Side-chain changes in an antibody Fv against the stbA carrier domain

The starting design is an antibody Fv that sits across helices and loops of the carrier domain of stbA, a non-reducing polyketide synthase from Stachybotrys bisbyi.

Target: AAGPSKIPELRALISAYTGVKEADIPDDVAFASLGLDSLSAMELAGELESSLGIKVSSDDVTTSTVASLAKQLPSGGA

Starting design: VH: EVQLVQSGAEVKKPGESLKISCKGSGYSFTIYRIGWVRQMPGKGLEWMGIINPYNSNTRYSPSFQGQVTISADKSISTAYLQWSSLKASDTAMYYCARASGSSYGGINLDYWGQGTLVTVSS VL: QSVLTQPPSVSGAPGQRVTISCTGSSSNIGAGNYVHWYQQLPGTAPKLLIYGNNRRSSGVPDRFSGSKSGTSASLAITGLQSEDEADYYCQSTDSIKLIVVFGGGTKLTVL

Residues are numbered sequentially along each chain. In CDR-H1, VH I31, Y32 and R33 meet the target helix spanning P8 to T18. In CDR-H2, VH Y54 rests on target E47 and S50. CDR-H3 reaches from target A16 across to D37, L39 and S40, while VH D110 and VL Y51 meet target K21.

All structures and binding outcomes here are computed, not measured. Each step changes the parent, the best design so far.

1. What is the predicted effect of VH S102Y on binding? Decline. The CDR-H3 serine hydrogen-bonds to the backbone of target Y17, G35 and D37. A tyrosine may be too bulky to preserve that arrangement, though the variant cannot be placed reliably. The parent stays.

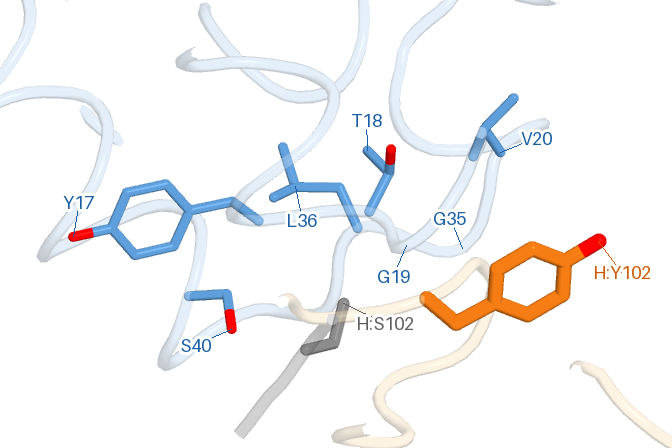
VH S102Y laid onto the parent's pose near target Y17, G35 and S40, with the old side chain gray, the new one orange and target residues blue. These views use one predicted model apiece and draw its polar contacts as dashes; the text counts only contacts that most of the models share.

2. Does VH I31R give better predicted affinity than the parent has? No, far poorer. The isoleucine lies against target E9, A12 and L13, and with arginine no dependable pose emerges. A long, charged side chain probably suits this largely nonpolar patch badly, even with a glutamate nearby. Isoleucine is kept.

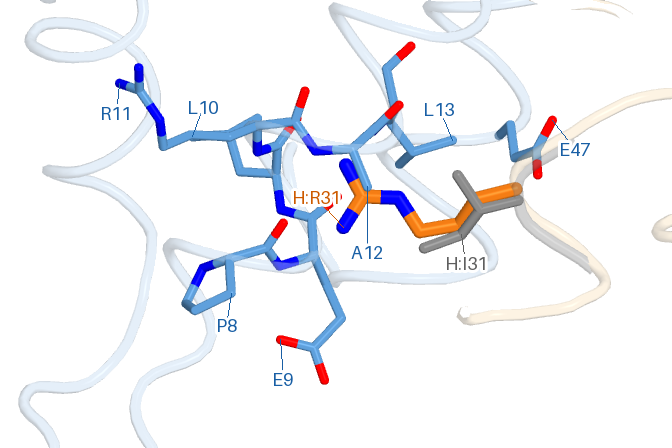
VH I31R laid onto the parent's pose beside target E9, A12 and L13.

3. How does modelled binding fare with VH S28F? It improves. The CDR-H1 serine has no lasting contact, whereas phenylalanine covers target P8, E9 and A12, plausibly extending the nonpolar contact beside VH I31. Elsewhere, VH S102 trades its side-chain hydrogen bonds to the target backbone for one to target S40. This variant becomes the parent.

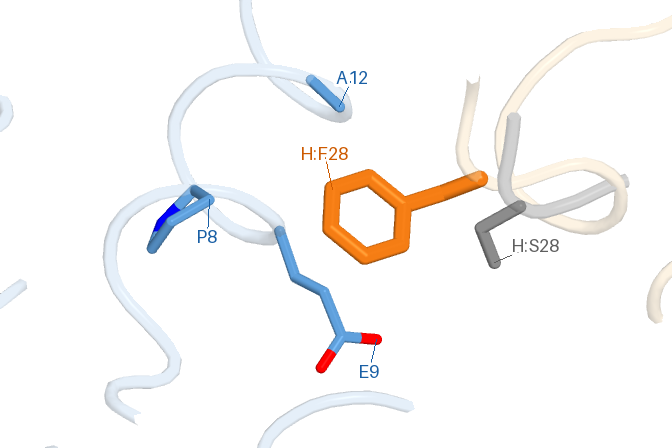
VH S28F with target P8, E9 and A12.

4. What word sums up the computed binding effect of VH F28I, VH G101K and VL R55N together? Decline, and a large one. In the parent, VH F28 covers the start of the target helix, VH G101 forms a backbone hydrogen bond with target A16, and VL R55 in CDR-L2 has no steady partner. The variant's placement is uncertain, and no single change can be blamed. None is kept.

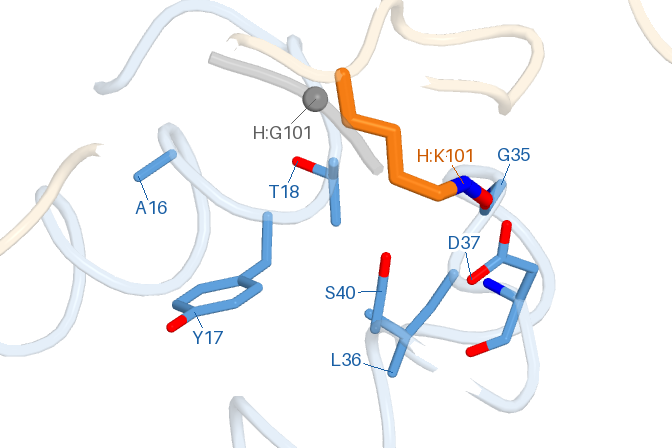
VH G101K with target A16, Y17 and D37.

5. Do VH I31L, Y54W and D110P raise the expected affinity? No, they lower it. Leucine keeps the contacts with target E9, A12 and L13. Tryptophan touches target S51 but lacks the tyrosine's hydrogen bond to the backbone of target S50, and proline gives up the salt bridge to target K21. Either loss may matter, but the pose also shifts, bringing VH R33 and S103 to target E43, so the cause stays open. The parent stands.

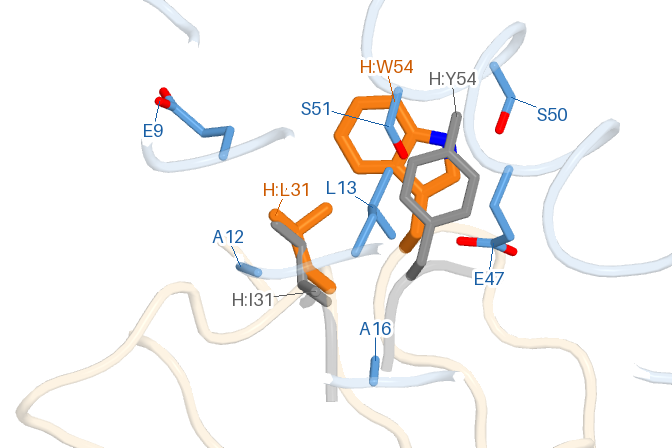
VH I31L and Y54W with target E9, A12, L13, S50 and S51.

6. What becomes of predicted binding with VH Y54D, S100L and G101K? It is greatly impaired. In the parent, VH Y54 lies on target S50 and S51, while the small VH S100 and G101 sit by target A16. No reliable pose shows the replacements. Crowding in CDR-H3 is one possible cause, and an aspartate near target E47 is another. All three are dropped.

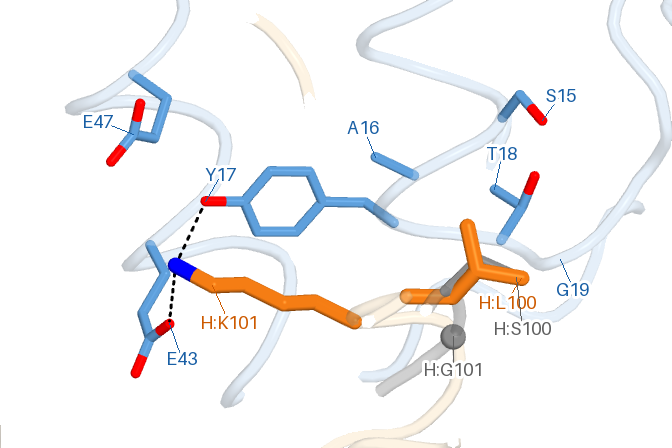
VH G101K and S100L with target S15, A16, Y17 and G19.

7. Is VH I31Q predicted to bind more tightly than the parent? No, far more weakly. Glutamine brings a polar amide to where isoleucine meets target E9, A12 and L13, and the variant has no trustworthy placement. Since glutamine is neutral, the arginine result in step 2 probably reflects more than charge. The parent is retained.

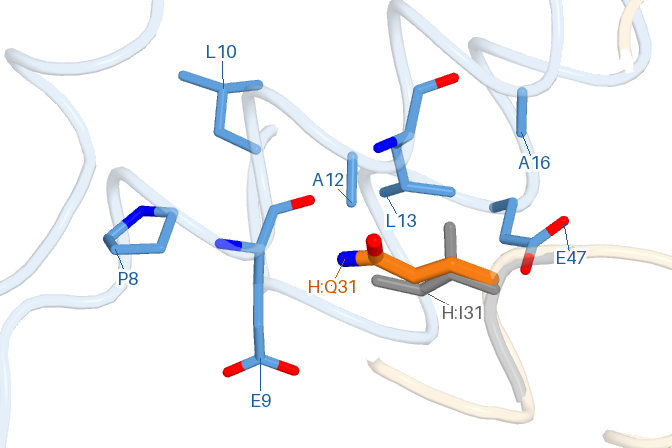
VH I31Q laid onto the parent's pose near target E9, A12 and L13.

8. What does VL Y51H do to computed binding? Weakens it. This framework tyrosine only grazes target G19 in the current parent, and histidine does the same. The contacts do not explain the difference, and tyrosine stays.

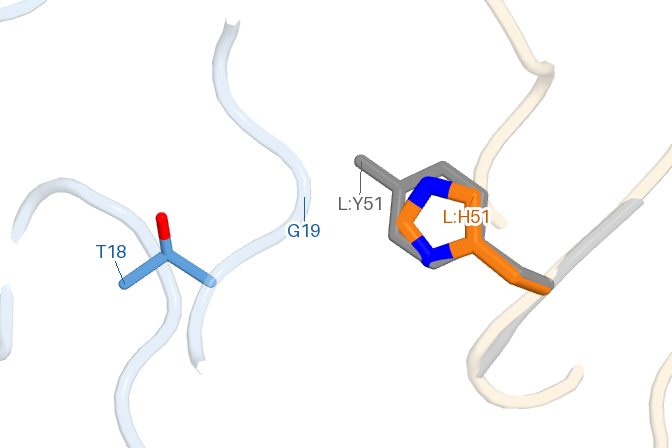
VL Y51H near target T18 and G19, with the parent laid onto the variant's pose.

9. Does VH Y104W bring better modelled affinity? No, much poorer. The CDR-H3 tyrosine leans on target L39 and hydrogen-bonds to target E43. Tryptophan is larger and has no hydroxyl, so it may be unable to do both, although its own contacts cannot be established. The change is set aside.

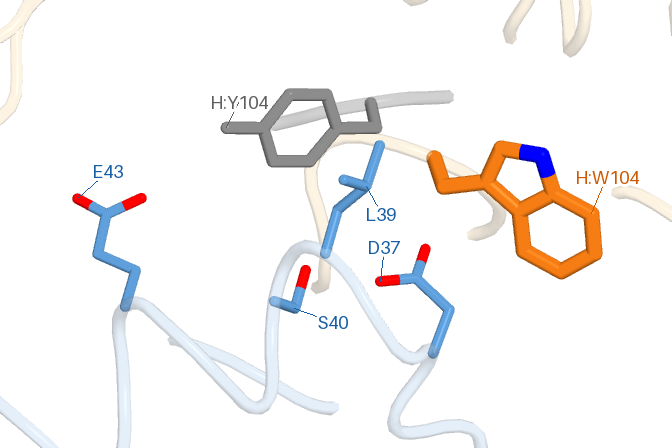
VH Y104W with target D37, L39, S40 and E43.

10. What is the expected binding outcome of VH S102K? Impaired binding. Serine hydrogen-bonds to target D37 and S40, whereas lysine lies against target Y17 and forms no salt bridge with the aspartate. VH Y54 also loses target S50, and VH S103 its bond to target E43. New hydrogen bonds from VH N108 to target G19 and from VL Y51 to target D24 apparently do not compensate. Serine remains.

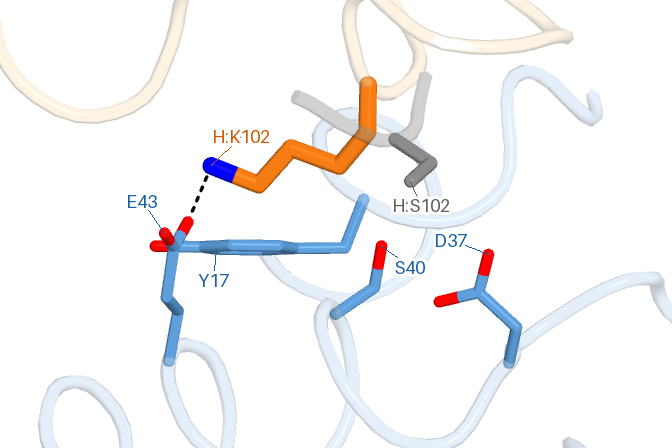
VH S102K with target Y17, D37, S40 and E43.

11. Which word describes the predicted binding consequence of VH R33Q? Decline. The CDR-H1 arginine hydrogen-bonds to the backbone of target A16, while glutamine finds no steady partner, perhaps because it is shorter. Neighbouring VH Y32 also stops resting against target S15. Arginine is kept.

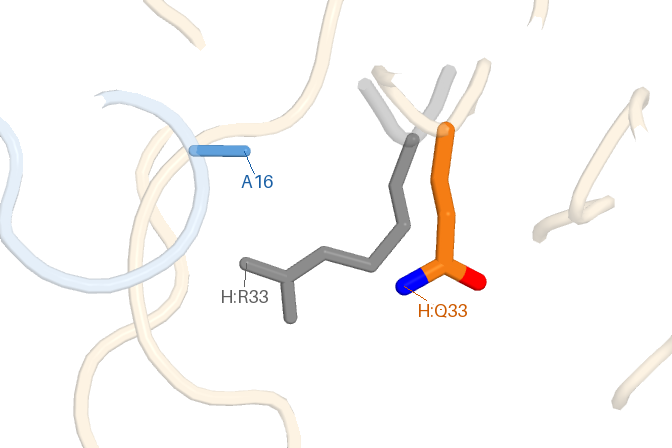
VH R33Q with target A16.

12. Does VH D110W improve on the parent's computed affinity? No, the two are about equal. The CDR-H3 aspartate forms a salt bridge with target K21, and tryptophan lies against that lysine instead. Lysine has a hydrocarbon stem as well as a charged tip, so one kind of contact may stand in for the other. The parent keeps aspartate.

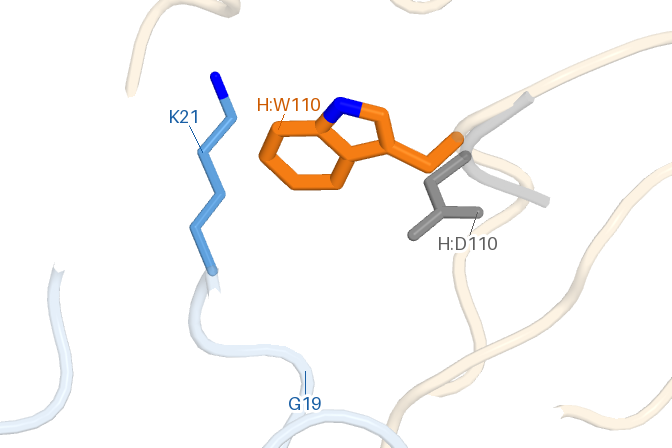
VH D110W with target G19 and K21.

13. How do VH F28S, Y54H and G101A affect modelled binding? They impair it severely. Serine removes the ring that covers target P8, E9 and A12, histidine replaces the tyrosine at target S50 and S51, and alanine adds a methyl group beside the backbone bond to target A16. The new pose is too uncertain to read. Step 3 suggests that losing phenylalanine contributes, but the share of each change is unknown. None carries forward.

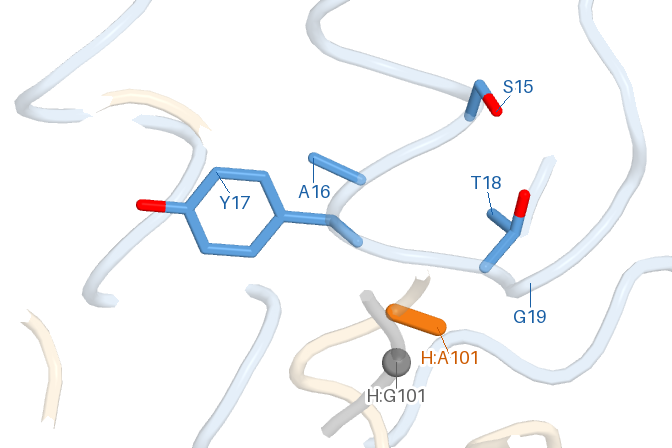
VH G101A with target S15, A16, Y17, T18 and G19.

14. Does VH I31N yield higher predicted affinity? No, far lower. Asparagine is close to isoleucine in size, yet the variant has no dependable fit against target E9, A12 and L13. Together with arginine and glutamine, this points to a need for nonpolar character here. Isoleucine stays.

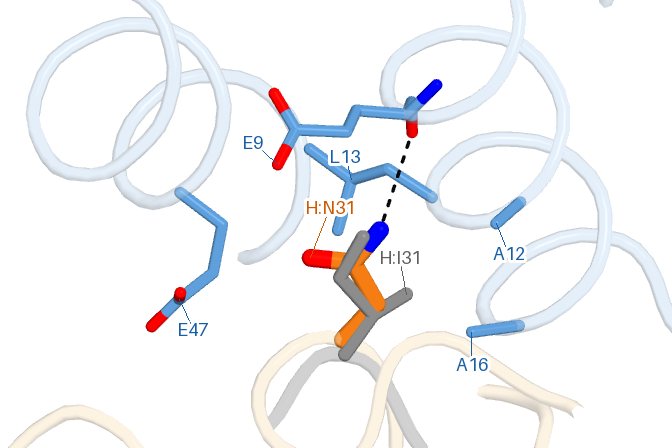
VH I31N with target E9, A12 and L13.

15. What is the expected effect of VH D110E on binding? None. Glutamate preserves the salt bridge with target K21 and also rests along it, while VH S103 loses a hydrogen bond to target E43. As in step 12, the position seems tolerant when the lysine remains engaged. The parent is unchanged.

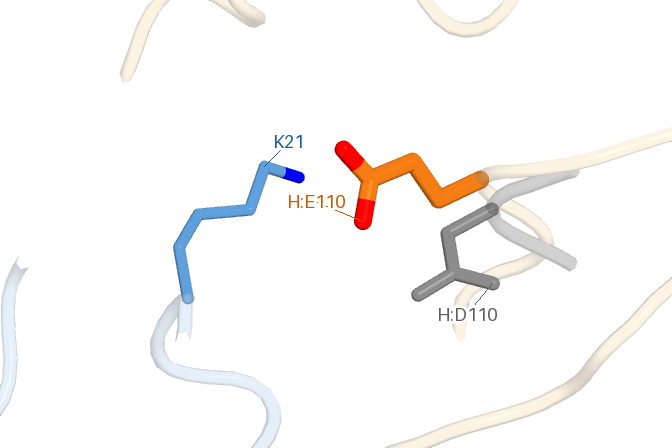
VH D110E with target K21.

16. Does VL S57D give better predicted affinity than the parent has? Yes, better affinity. The CDR-L2 serine has no regular contact, but aspartate forms a salt bridge with target K21. A second acidic partner for that lysine is a likely reason for the gain, and VH Y104 also picks up contact with target S40. This variant, carrying VH S28F and VL S57D, becomes the parent.

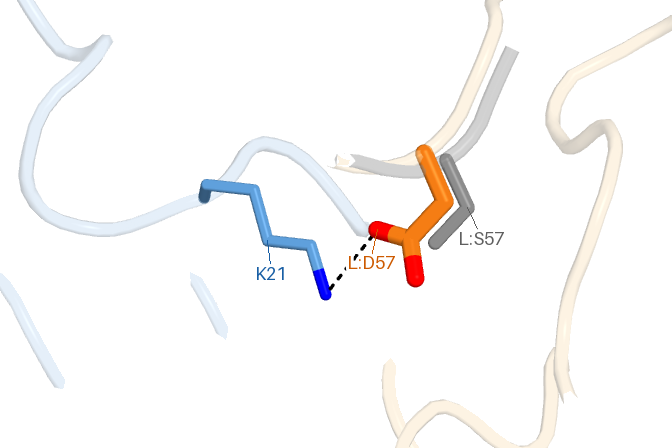
VL S57D with target K21.

17. What happens to computed binding when VH S102Y is made on this parent? It is greatly impaired. Serine has a backbone bond with target Y17 and hydrogen bonds to target D37 and S40. Tyrosine exchanges these for packing against target Y17, L39, S40 and E43. VH N108 gains a bond to target G19, but VH R33 loses its bond to target A16 and VH Y54 leaves target S50. The ring seems to fit at the expense of other contacts, and the parent stays.

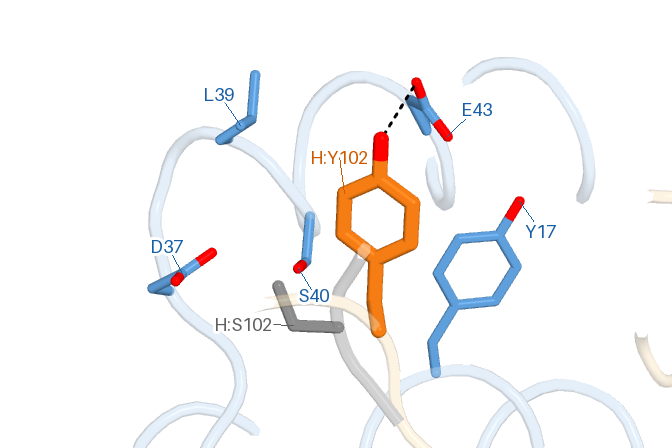
VH S102Y with target Y17, D37, L39, S40 and E43.

18. What word captures the predicted binding effect of VH Y54K, S102Y and G105T together? Improvement, and a large one. VH K54 replaces the tyrosine's hold on target S50 with a salt bridge to target E47 and a hydrogen bond to target S51. VH Y102 gives up the serine's hydrogen bonds and lies on target Y17 and S40. In CDR-H3, VH T105 brushes target D37, where glycine had no steady contact. VH N108 and VL Y51 gain bonds to the backbone of target G19 and K21 respectively, while VH R33 loses its bond to target A16 and VH Y104 some of its packing. Since VH S102Y alone ranks far lower in step 17, one or both companion changes must matter, perhaps by supporting a fit that accommodates the ring. All three are kept.

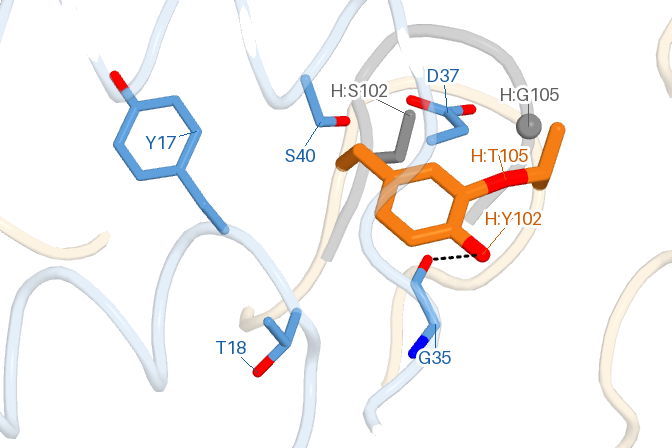
VH S102Y and G105T with target Y17, D37 and S40.

The best design overall is that of step 18, which carries VH S28F, Y54K, S102Y and G105T with VL S57D. It is predicted to bind far better than the start, and its interface is modelled with confidence.

Final design: VH: EVQLVQSGAEVKKPGESLKISCKGSGYFFTIYRIGWVRQMPGKGLEWMGIINPKNSNTRYSPSFQGQVTISADKSISTAYLQWSSLKASDTAMYYCARASGYSYTGINLDYWGQGTLVTVSS VL: QSVLTQPPSVSGAPGQRVTISCTGSSSNIGAGNYVHWYQQLPGTAPKLLIYGNNRRDSGVPDRFSGSKSGTSASLAITGLQSEDEADYYCQSTDSIKLIVVFGGGTKLTVL

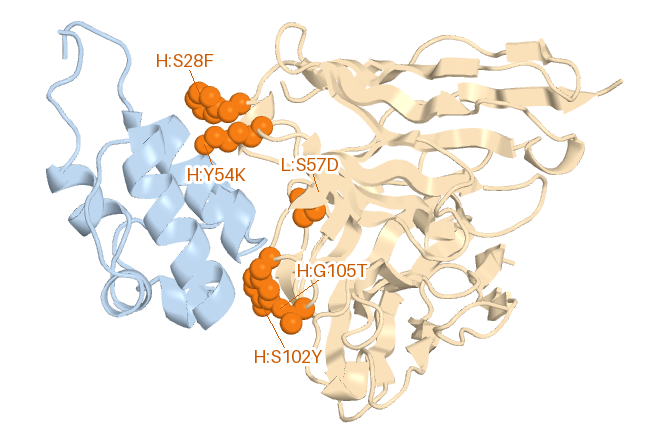
The whole final complex, with the target pale blue, the binder pale orange and the side chains that differ from the start as orange spheres.

What, then, does this target want from a binder? Along the helix bearing target P8, E9, A12 and L13, the predictions favor nonpolar cover, with an aromatic ring at VH 28 and an aliphatic side chain at VH 31. Further along, VH Y32 hydrogen-bonds to target S15 and E22, and the small VH S100 and G101 bond to the helix backbone.

Around target K21, the predictions favor an aspartate at VL 57 and tyrosine over histidine at VL 51, while VH 110 accepts aspartate, glutamate or tryptophan about equally. They favor tyrosine at VH 104 against target L39. Lysine at VH 54 facing target E47, tyrosine at VH 102 on target Y17 and threonine at VH 105 are favored as a set.

The predictions argue against polar or charged residues at VH 31, glutamine at VH 33, tryptophan at VH 104, and tyrosine or lysine introduced alone at VH 102. Replacing VH G101 also looks risky, although that evidence comes only from steps with several changes.